# Substitutions in a minibinder against Thermococcus CheC

Target sequence, from the Thermococcus chemotaxis protein CheC: MSLVGKLKLLFESLFEDVLTRIDPEGRLRLSSVRVVPSTTLVREALLEGINAVCFTLGNPPEVIIAFSFEGSSKVWEDLIKGGIGSDLLHSSDPTAFLSSLLKETGNIIVGPLSTRFSRALGREVLPSVPFTLNGVDNLEKLLQIMGEGPLPVFRGRISDGHVGSIQVYVIPSRRFLSELNERPEIVERARGHPRGRGLGRRGGIEIA

Starting sequence of the 68-residue minibinder: MKLTKEEKAERIFKKFDKKTSKLFKKLEKLIKKAKKTTGDPDELRKEINEVRDKIDDIGEKAYEKAYQ

A model of the two together, with the target as the first chain:
């Protein structure tokens, strides 16, 4: 299996685990994670704009995780309602509402990703504070920081079965891809199958 | 005759651009139409997503070839 194929499976697994935690009733669905060239993301941003909330993992950045919202999603609003959702339901500023929704969604996803990669690499790969990404020029600048050539963009859609959804993008840097290609065991470690507890691993039990 | 990994990848992504050119033109038309719709453009958004899925199918095949 190619490195890109292994990363696709990893990100699908990670996002499914997070969805199970935040949505135990199974109202949200994750699309299959797709892999597209970063030039596709730029072309789409030229056509329709881009407004996303982003996090980086690592310093210098090794992975960018970005979230953008499309349409409306009642189930998603309900899931965050107990935190920031109730205040946002009364807001007259739709941009502030969407930004807060995406920041909360990102915070839920980014922590587990950071933890898995930090363990697998044997070093800290800490998340940044969230930042906004507006417009194609800023997207191109961000992609230039991540490396030359078309980067693989892993994208998924988290939706409640309506047209409203959150688009999730994971963009590894060229340097990080090179490291993972040299050390393919890192991806297997990050998939959440740790080796270190001989006593606890028998019987299919995975202990974090 | 024999290409480096970088030259092979460049040729693959040029082919991707060619294969998706008409799909991106269709995507542009649908997005422009959706911006002019005064209501919730659910039907147009569904069509937009179908075109994106086709572009993604071609892109995934390109990445499988480029990073084997």
């Amino acid at each position: 299996m190619s490195l890109v194929g292994k990363l696709k499976l990893l990100f699908e697994s990670l996002f499914e685990d997070v969805l199970t935690r935040i949505d135990p009733e199974g109202r949200l669905r994750l699309s299959s994670v797709r892999v597209v060239p970063s030039t596709t993301l730029v072309r789409e941003a030229l056509l329709e704009g881009i407004n996303a909330v982003c996090f980086t993992l690592g310093n210098p950045p090794e992975v960018i995780i970005a979230f953008s919202f499309e349409g409306s999603s009642k189930v998603w609003e309900d899931l965050i309602k107990g935190g920031i959702g109730s205040d946002l339901l009364h807001s007259s500023d739709p941009t502030a509402f969407l930004s807060s929704l995406l920041k909360e969604t990102g915070n839920i996803i980014v922590g587990p990703l950071s933890t898995r990669f930090s363990r697998a690499l044997g070093r800290e790969v800490l998340p940044s504070v969230p930042f906004t990404l507006n417009g194609v020029d800023n997207l191109e600048k961000l992609l230039q920081i991540m490396g030359e050539g078309p980067l693989p963009v892993f994208r998924g859609r988290i939706s409640d079965g309506h047209v409203g959804s959150i688009q999730v993008y994971v963009i590894p840097s060229r340097r990080f891809l090179s490291e993972l290609n040299e050390r393919p065991e890192i991806v297997e470690r990050a998939r959440g199958h740790p080796r270190g507890r001989g006593l606890g691993r028998r019987g299919g039990i995975e202990i974090a | 005759m024999k290409l480096t990994k970088e030259e092979k990848a460049e040729r693959i992504f040029k082919k991707f651009d060619k294969k998706t050119s008409k799909l991106f033109k269709k995507l542009e038309k649908l997005i422009k139409k959706a911006k002019k719709t005064t209501g919730d453009p659910d039907e147009l958004r569904k069509e937009i997503n179908e075109v994106r899925d086709k572009i993604d199918d071609i892109g995934e095949k390109a990445y499988e070839k480029a990073y084997q």

The site centres on a target strand running from Arg34 to Pro37. The binder's second helix meets this strand, the basic target residues Lys8 and Arg155, and a nonpolar patch around target Val4 and the Pro150 loop. Its first helix covers target Pro37 and a target helix bearing Thr40, Arg43, Leu47 and Glu48.

All structures and binding outcomes here are computational estimates, and none has been measured. Each mutant is built from and compared with the reference, the best design so far, beginning with the starting sequence.

1. Glutamine in place of Lys35, in the binder's first helix, is predicted to leave binding about the same. Lysine hydrogen-bonds to the backbone of target Leu47, whereas glutamine only grazes target Leu47 and Glu48. That bond seems to contribute little, and the reference is unchanged.

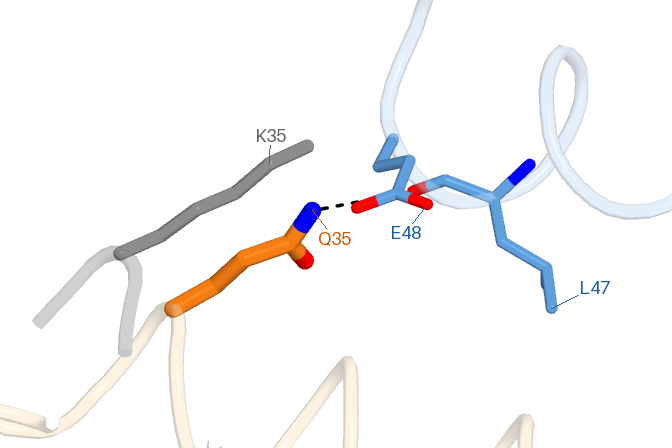
Glutamine (orange) in place of binder Lys35 (gray), with target Leu47 and Glu48 (blue). Throughout, dashed lines are the polar contacts of just the one model drawn; the description keeps to bonds found in a majority of the models.

2. With glutamate in place of Asp53, in the second helix, the mutant is expected to bind much as before. Both acids form a salt bridge with target Arg34, so the extra length appears tolerable without adding anything. Aspartate stays.

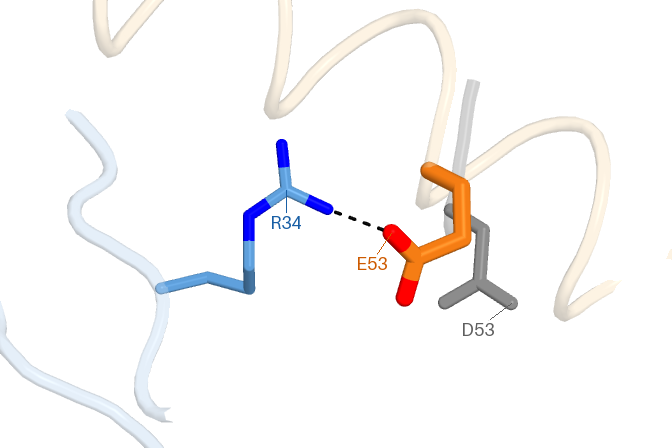
Glutamate in place of binder Asp53, with target Arg34.

3. Arginine in place of Glu60, in the second helix, is predicted to impair binding. Glutamate forms salt bridges with target Lys8 and Arg34, lies against the strand and hydrogen-bonds to the backbone of target Val35. The mutant cannot be placed reliably, but a positive charge plausibly fits poorly between basic residues.

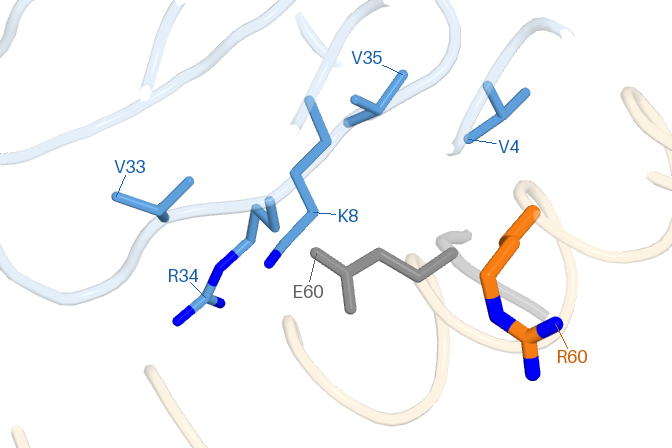
Arginine in place of binder Glu60, with target Lys8, Arg34 and Val35.

4. Leucine in place of Phe13, in the first helix, makes little difference to predicted binding. The ring rests on target Pro37 and Pro150, while leucine reaches only Pro150. A smaller nonpolar group apparently suffices, though the reference keeps phenylalanine.

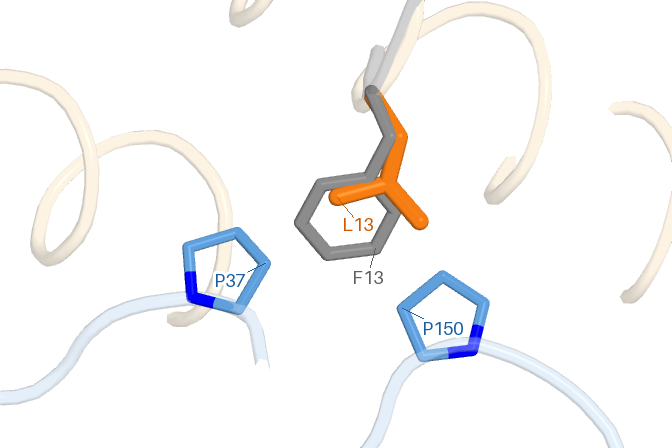
Leucine in place of binder Phe13, with target Pro37 and Pro150.

5. The mutant with lysine in place of Arg45, in the second helix, is expected to be a comparable binder. Arginine skims target Glu70, Gly71 and Val163. Lysine settles against Val163, and binder Tyr67 gains contact with target Leu177, but these additions bring no evident advantage and the substitution is set aside.

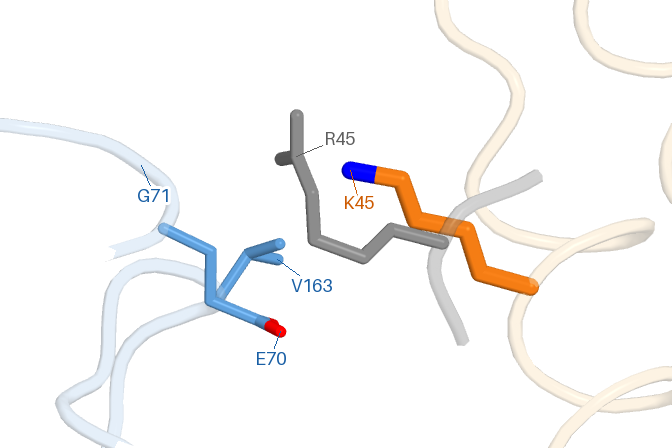
Lysine in place of binder Arg45, with target Glu70, Gly71 and Val163.

6. Leucine in place of Glu60 is expected to give a weaker binder. There is no dependable model of its contacts, but a hydrocarbon side chain can neither pair with target Lys8 and Arg34 nor hydrogen-bond to the strand, which may explain the loss.

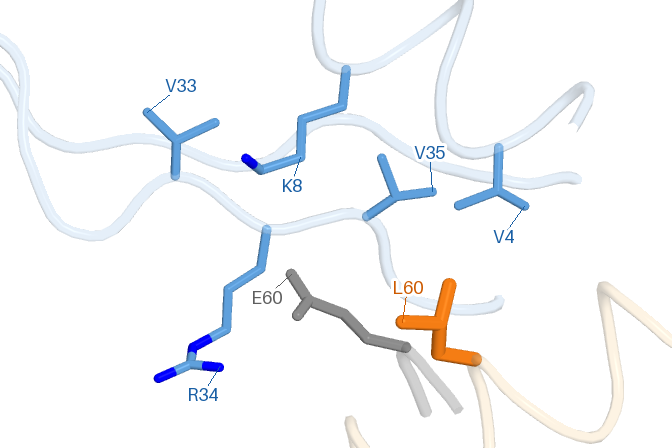
Leucine in place of binder Glu60, with target Lys8, Arg34 and Val35.

7. Glutamate in place of Tyr67, near the end of the second helix, is predicted to improve binding. Tyrosine touches target Val4 and hydrogen-bonds to target Arg174. Glutamate instead lies against target Leu3 and Val4 and hydrogen-bonds to their backbone. Free amide groups at the start of a helix often welcome a carboxylate, a likely source of the gain. This mutant becomes the reference.

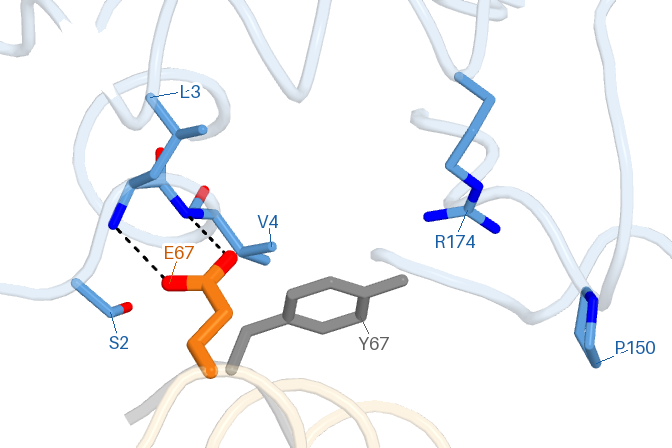
Glutamate in place of binder Tyr67, with target Leu3, Val4 and Arg174.

8. With lysine in place of Tyr63, in the second helix, the design is expected to be a much weaker binder. Tyrosine nestles among target Val4, Val35, Pro37 and Pro152 and hydrogen-bonds to the backbone of target Pro150 and Leu151. The mutant's placement is uncertain, but a flexible, charged chain probably cannot replace a broad ring with a polar tip.

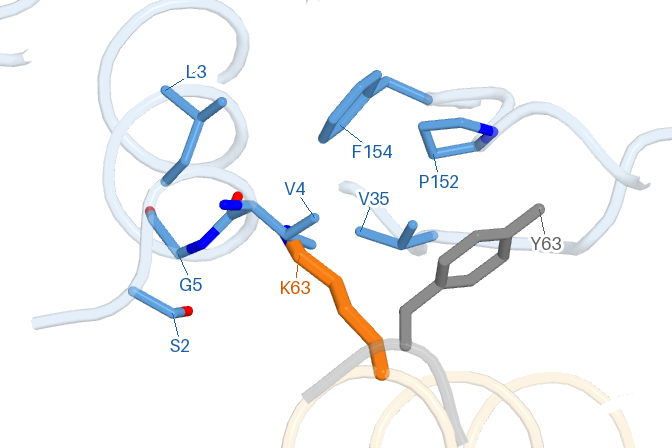
Lysine in place of binder Tyr63, overlaid on the reference pose, with target Val4, Val35 and Pro152.

9. Tyrosine in place of Phe24, in the first helix, is predicted to impair binding. Both rings lie against target Thr40 and Arg43, and tyrosine adds a hydrogen bond to Thr40. The contacts do not explain the decline, a reminder that an extra hydrogen bond need not help.

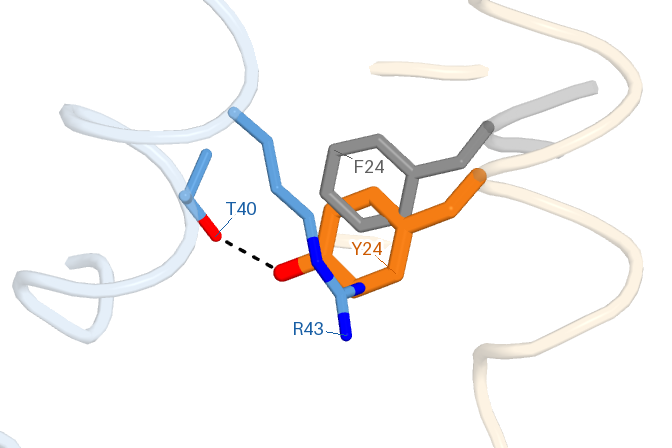
Tyrosine in place of binder Phe24, with target Thr40 and Arg43.

10. Tryptophan in place of Glu60 is predicted to impair binding severely. No trustworthy arrangement of the complex emerges. The indole lacks the charge that pairs with target Lys8 and Arg34, and its bulk may also crowd the strand.

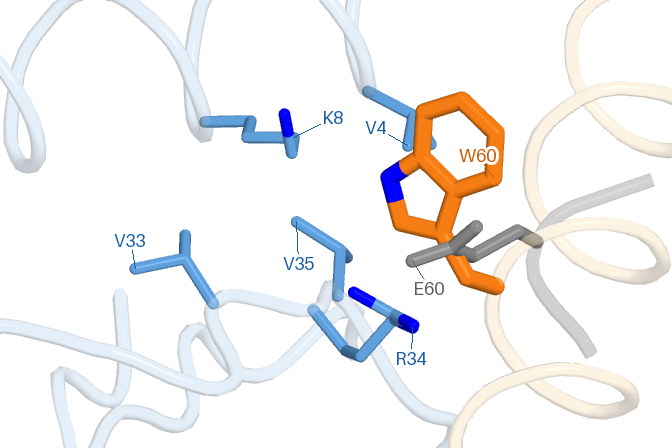
Tryptophan in place of binder Glu60, with target Lys8, Arg34 and Val35.

11. The mutant carrying glutamine in place of Asp57, in the second helix, is expected to be a weaker binder. Aspartate's salt bridge with target Arg34 gives way to a glancing contact, and binder Glu60 loses its own bridge to that arginine. The two acids may cooperate to hold it in position.

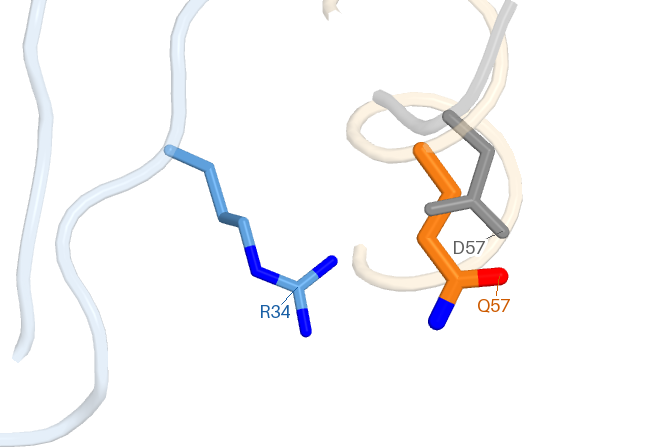
Glutamine in place of binder Asp57, with target Arg34.

12. Methionine in place of Glu67 is predicted to impair binding. It keeps contact with target Leu3 and Val4 and reaches target Leu177, but gives up glutamate's backbone hydrogen bonds. Those bonds appear to be worth more than the added nonpolar contact.

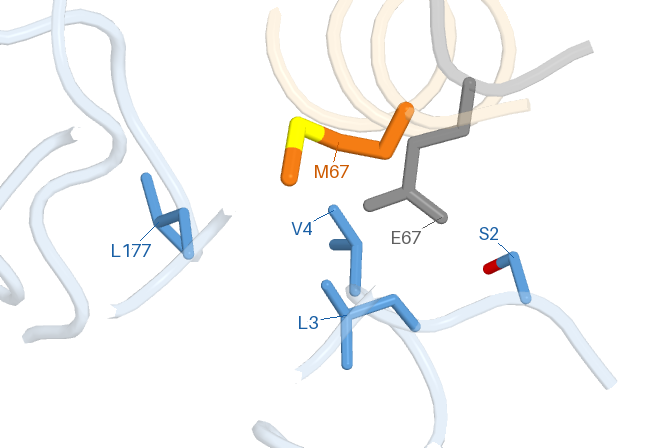
Methionine in place of binder Glu67, with target Leu3, Val4 and Leu177.

13. Leucine in place of Asp56, in the second helix, is expected to make a far weaker binder. Aspartate sits against target Arg34 and Val36 and forms a salt bridge with target Arg155. Leucine's contacts cannot be assigned with confidence, though its larger side chain may not fit so close to the strand.

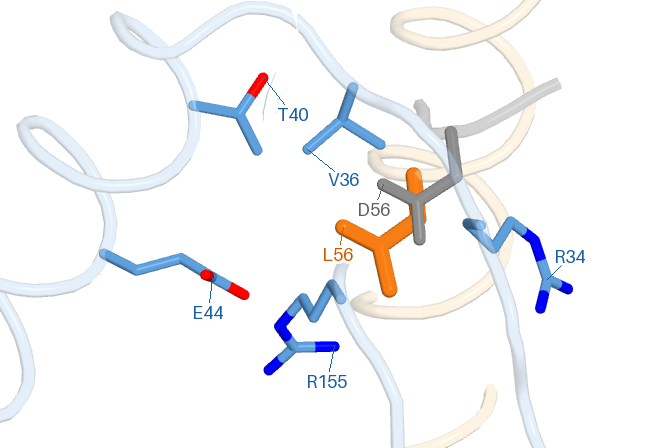
Leucine in place of binder Asp56, with target Arg34, Val36 and Arg155.

14. With valine in place of Ile31, in the first helix, predicted binding holds steady. Isoleucine touches target Leu47 and Glu48, valine touches only Glu48, and binder Arg52 loses a salt bridge with target Glu44. The interface seems to absorb these losses, and isoleucine is retained.

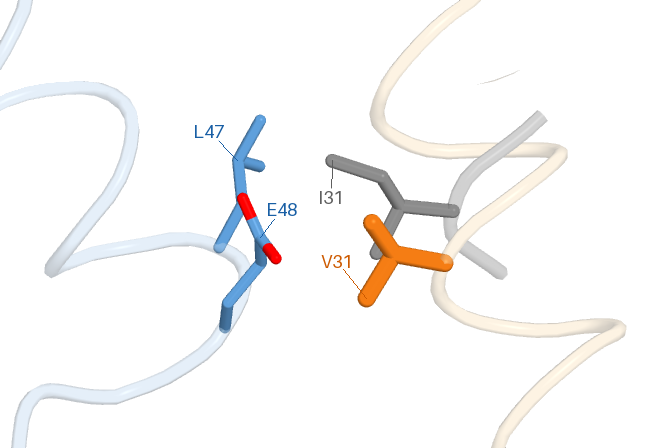
Valine in place of binder Ile31, with target Leu47 and Glu48.

15. Isoleucine in place of Glu67 is expected to yield a weaker binder. It touches target Val4 but loses the contact with target Leu3 and the backbone hydrogen bonds, while binder Tyr63 loses contact with Val4. Again, the start of this target helix seems to prefer a good hydrogen-bond acceptor.

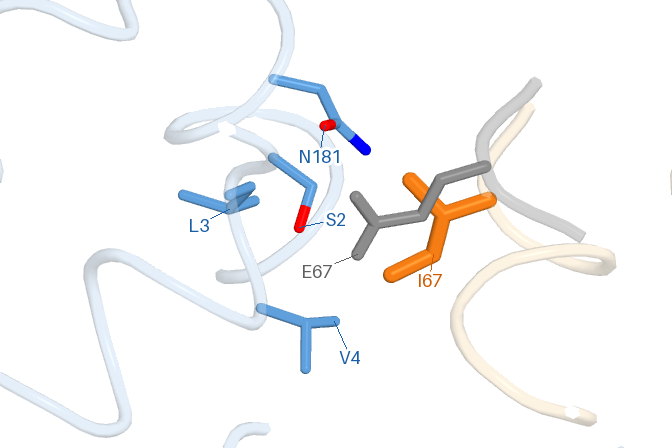
Isoleucine in place of binder Glu67, with target Leu3 and Val4.

16. Phenylalanine in place of Glu60 is predicted to impair binding. The ring rests on target Val4, Gly5 and Val35, without glutamate's salt bridges or backbone hydrogen bond. Binder Asp53 gains packing against target Arg34 and binder Glu64 hydrogen-bonds to target Ser2, while binder Leu27 and Glu67 lose packing against target Leu47 and Val4, respectively. The new contacts apparently cannot repay the lost ones.

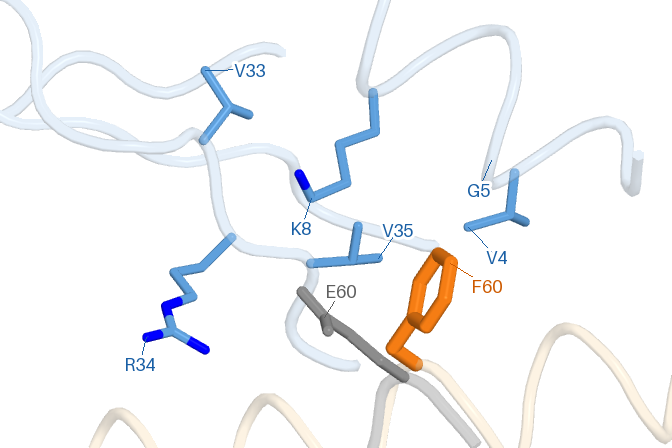
Phenylalanine in place of binder Glu60, with target Val4, Gly5, Lys8, Arg34 and Val35.

17. With proline in place of Glu60, the mutant is expected to be a much weaker binder. Its position on the target is unresolved. Proline cannot supply glutamate's polar contacts and, having no backbone amide hydrogen, may also distort the second helix.

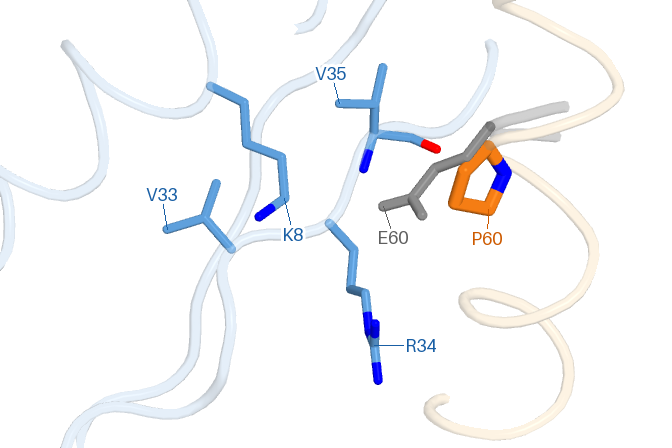
Proline in place of binder Glu60, with target Lys8, Arg34 and Val35.

18. Alanine in place of Asp56 is predicted to improve binding greatly. Alanine still touches target Arg34 but gives up the contact with target Val36 and the salt bridge with target Arg155, which pairs with binder Asp53 in this model. Binder Glu60 and Glu67 also lose packing against target Arg34 and Val4, respectively. These losses do not explain the gain, but the contrast with leucine suggests that a small, helix-favoring residue sits more easily against the strand. This mutant becomes the reference.

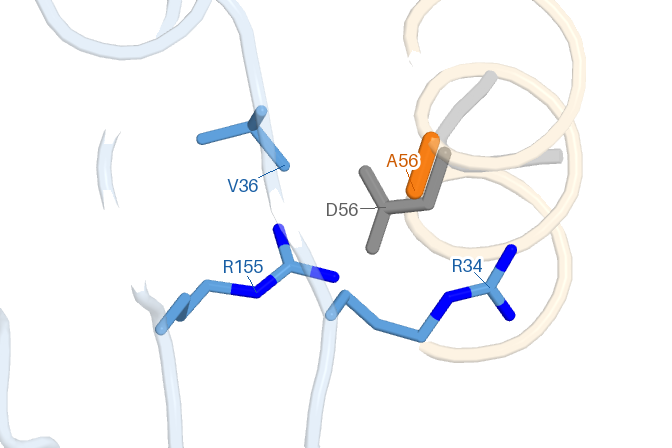
Alanine in place of binder Asp56, with target Arg34, Val36 and Arg155.

The best design overall carries alanine in place of Asp56 and glutamate in place of Tyr67. Its interface is modelled with confidence, and it is expected to be a much stronger binder than the starting design.

Final sequence: MKLTKEEKAERIFKKFDKKTSKLFKKLEKLIKKAKKTTGDPDELRKEINEVRDKIADIGEKAYEKAEQ

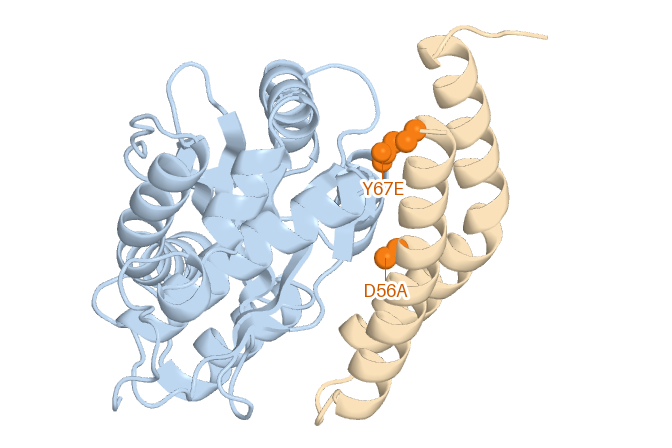
The final complex, with the target pale blue, the binder pale orange, and binder Ala56 and Glu67 as orange spheres.

Against CheC, the predictions favor a second helix with carefully placed acids: glutamate at binder position 60 for target Lys8, Arg34 and the Val35 backbone, aspartate at 57 for target Arg34, and glutamate at 67 for the backbone around target Leu3. They also favor tyrosine at binder position 63, spanning the nonpolar patch and the loop backbone, and a side chain as small as alanine at 56. On the first helix, phenylalanine is preferred to tyrosine at 24, while the substitutions tried at binder positions 13, 31, 35, 45 and 53 make little predicted difference.

The predictions argue against removing the charge at binder position 57, putting lysine at 63, using leucine at 56, or exchanging the glutamate at 67 for a nonpolar chain. At binder position 60, they disfavor basic, aliphatic, aromatic and proline replacements alike.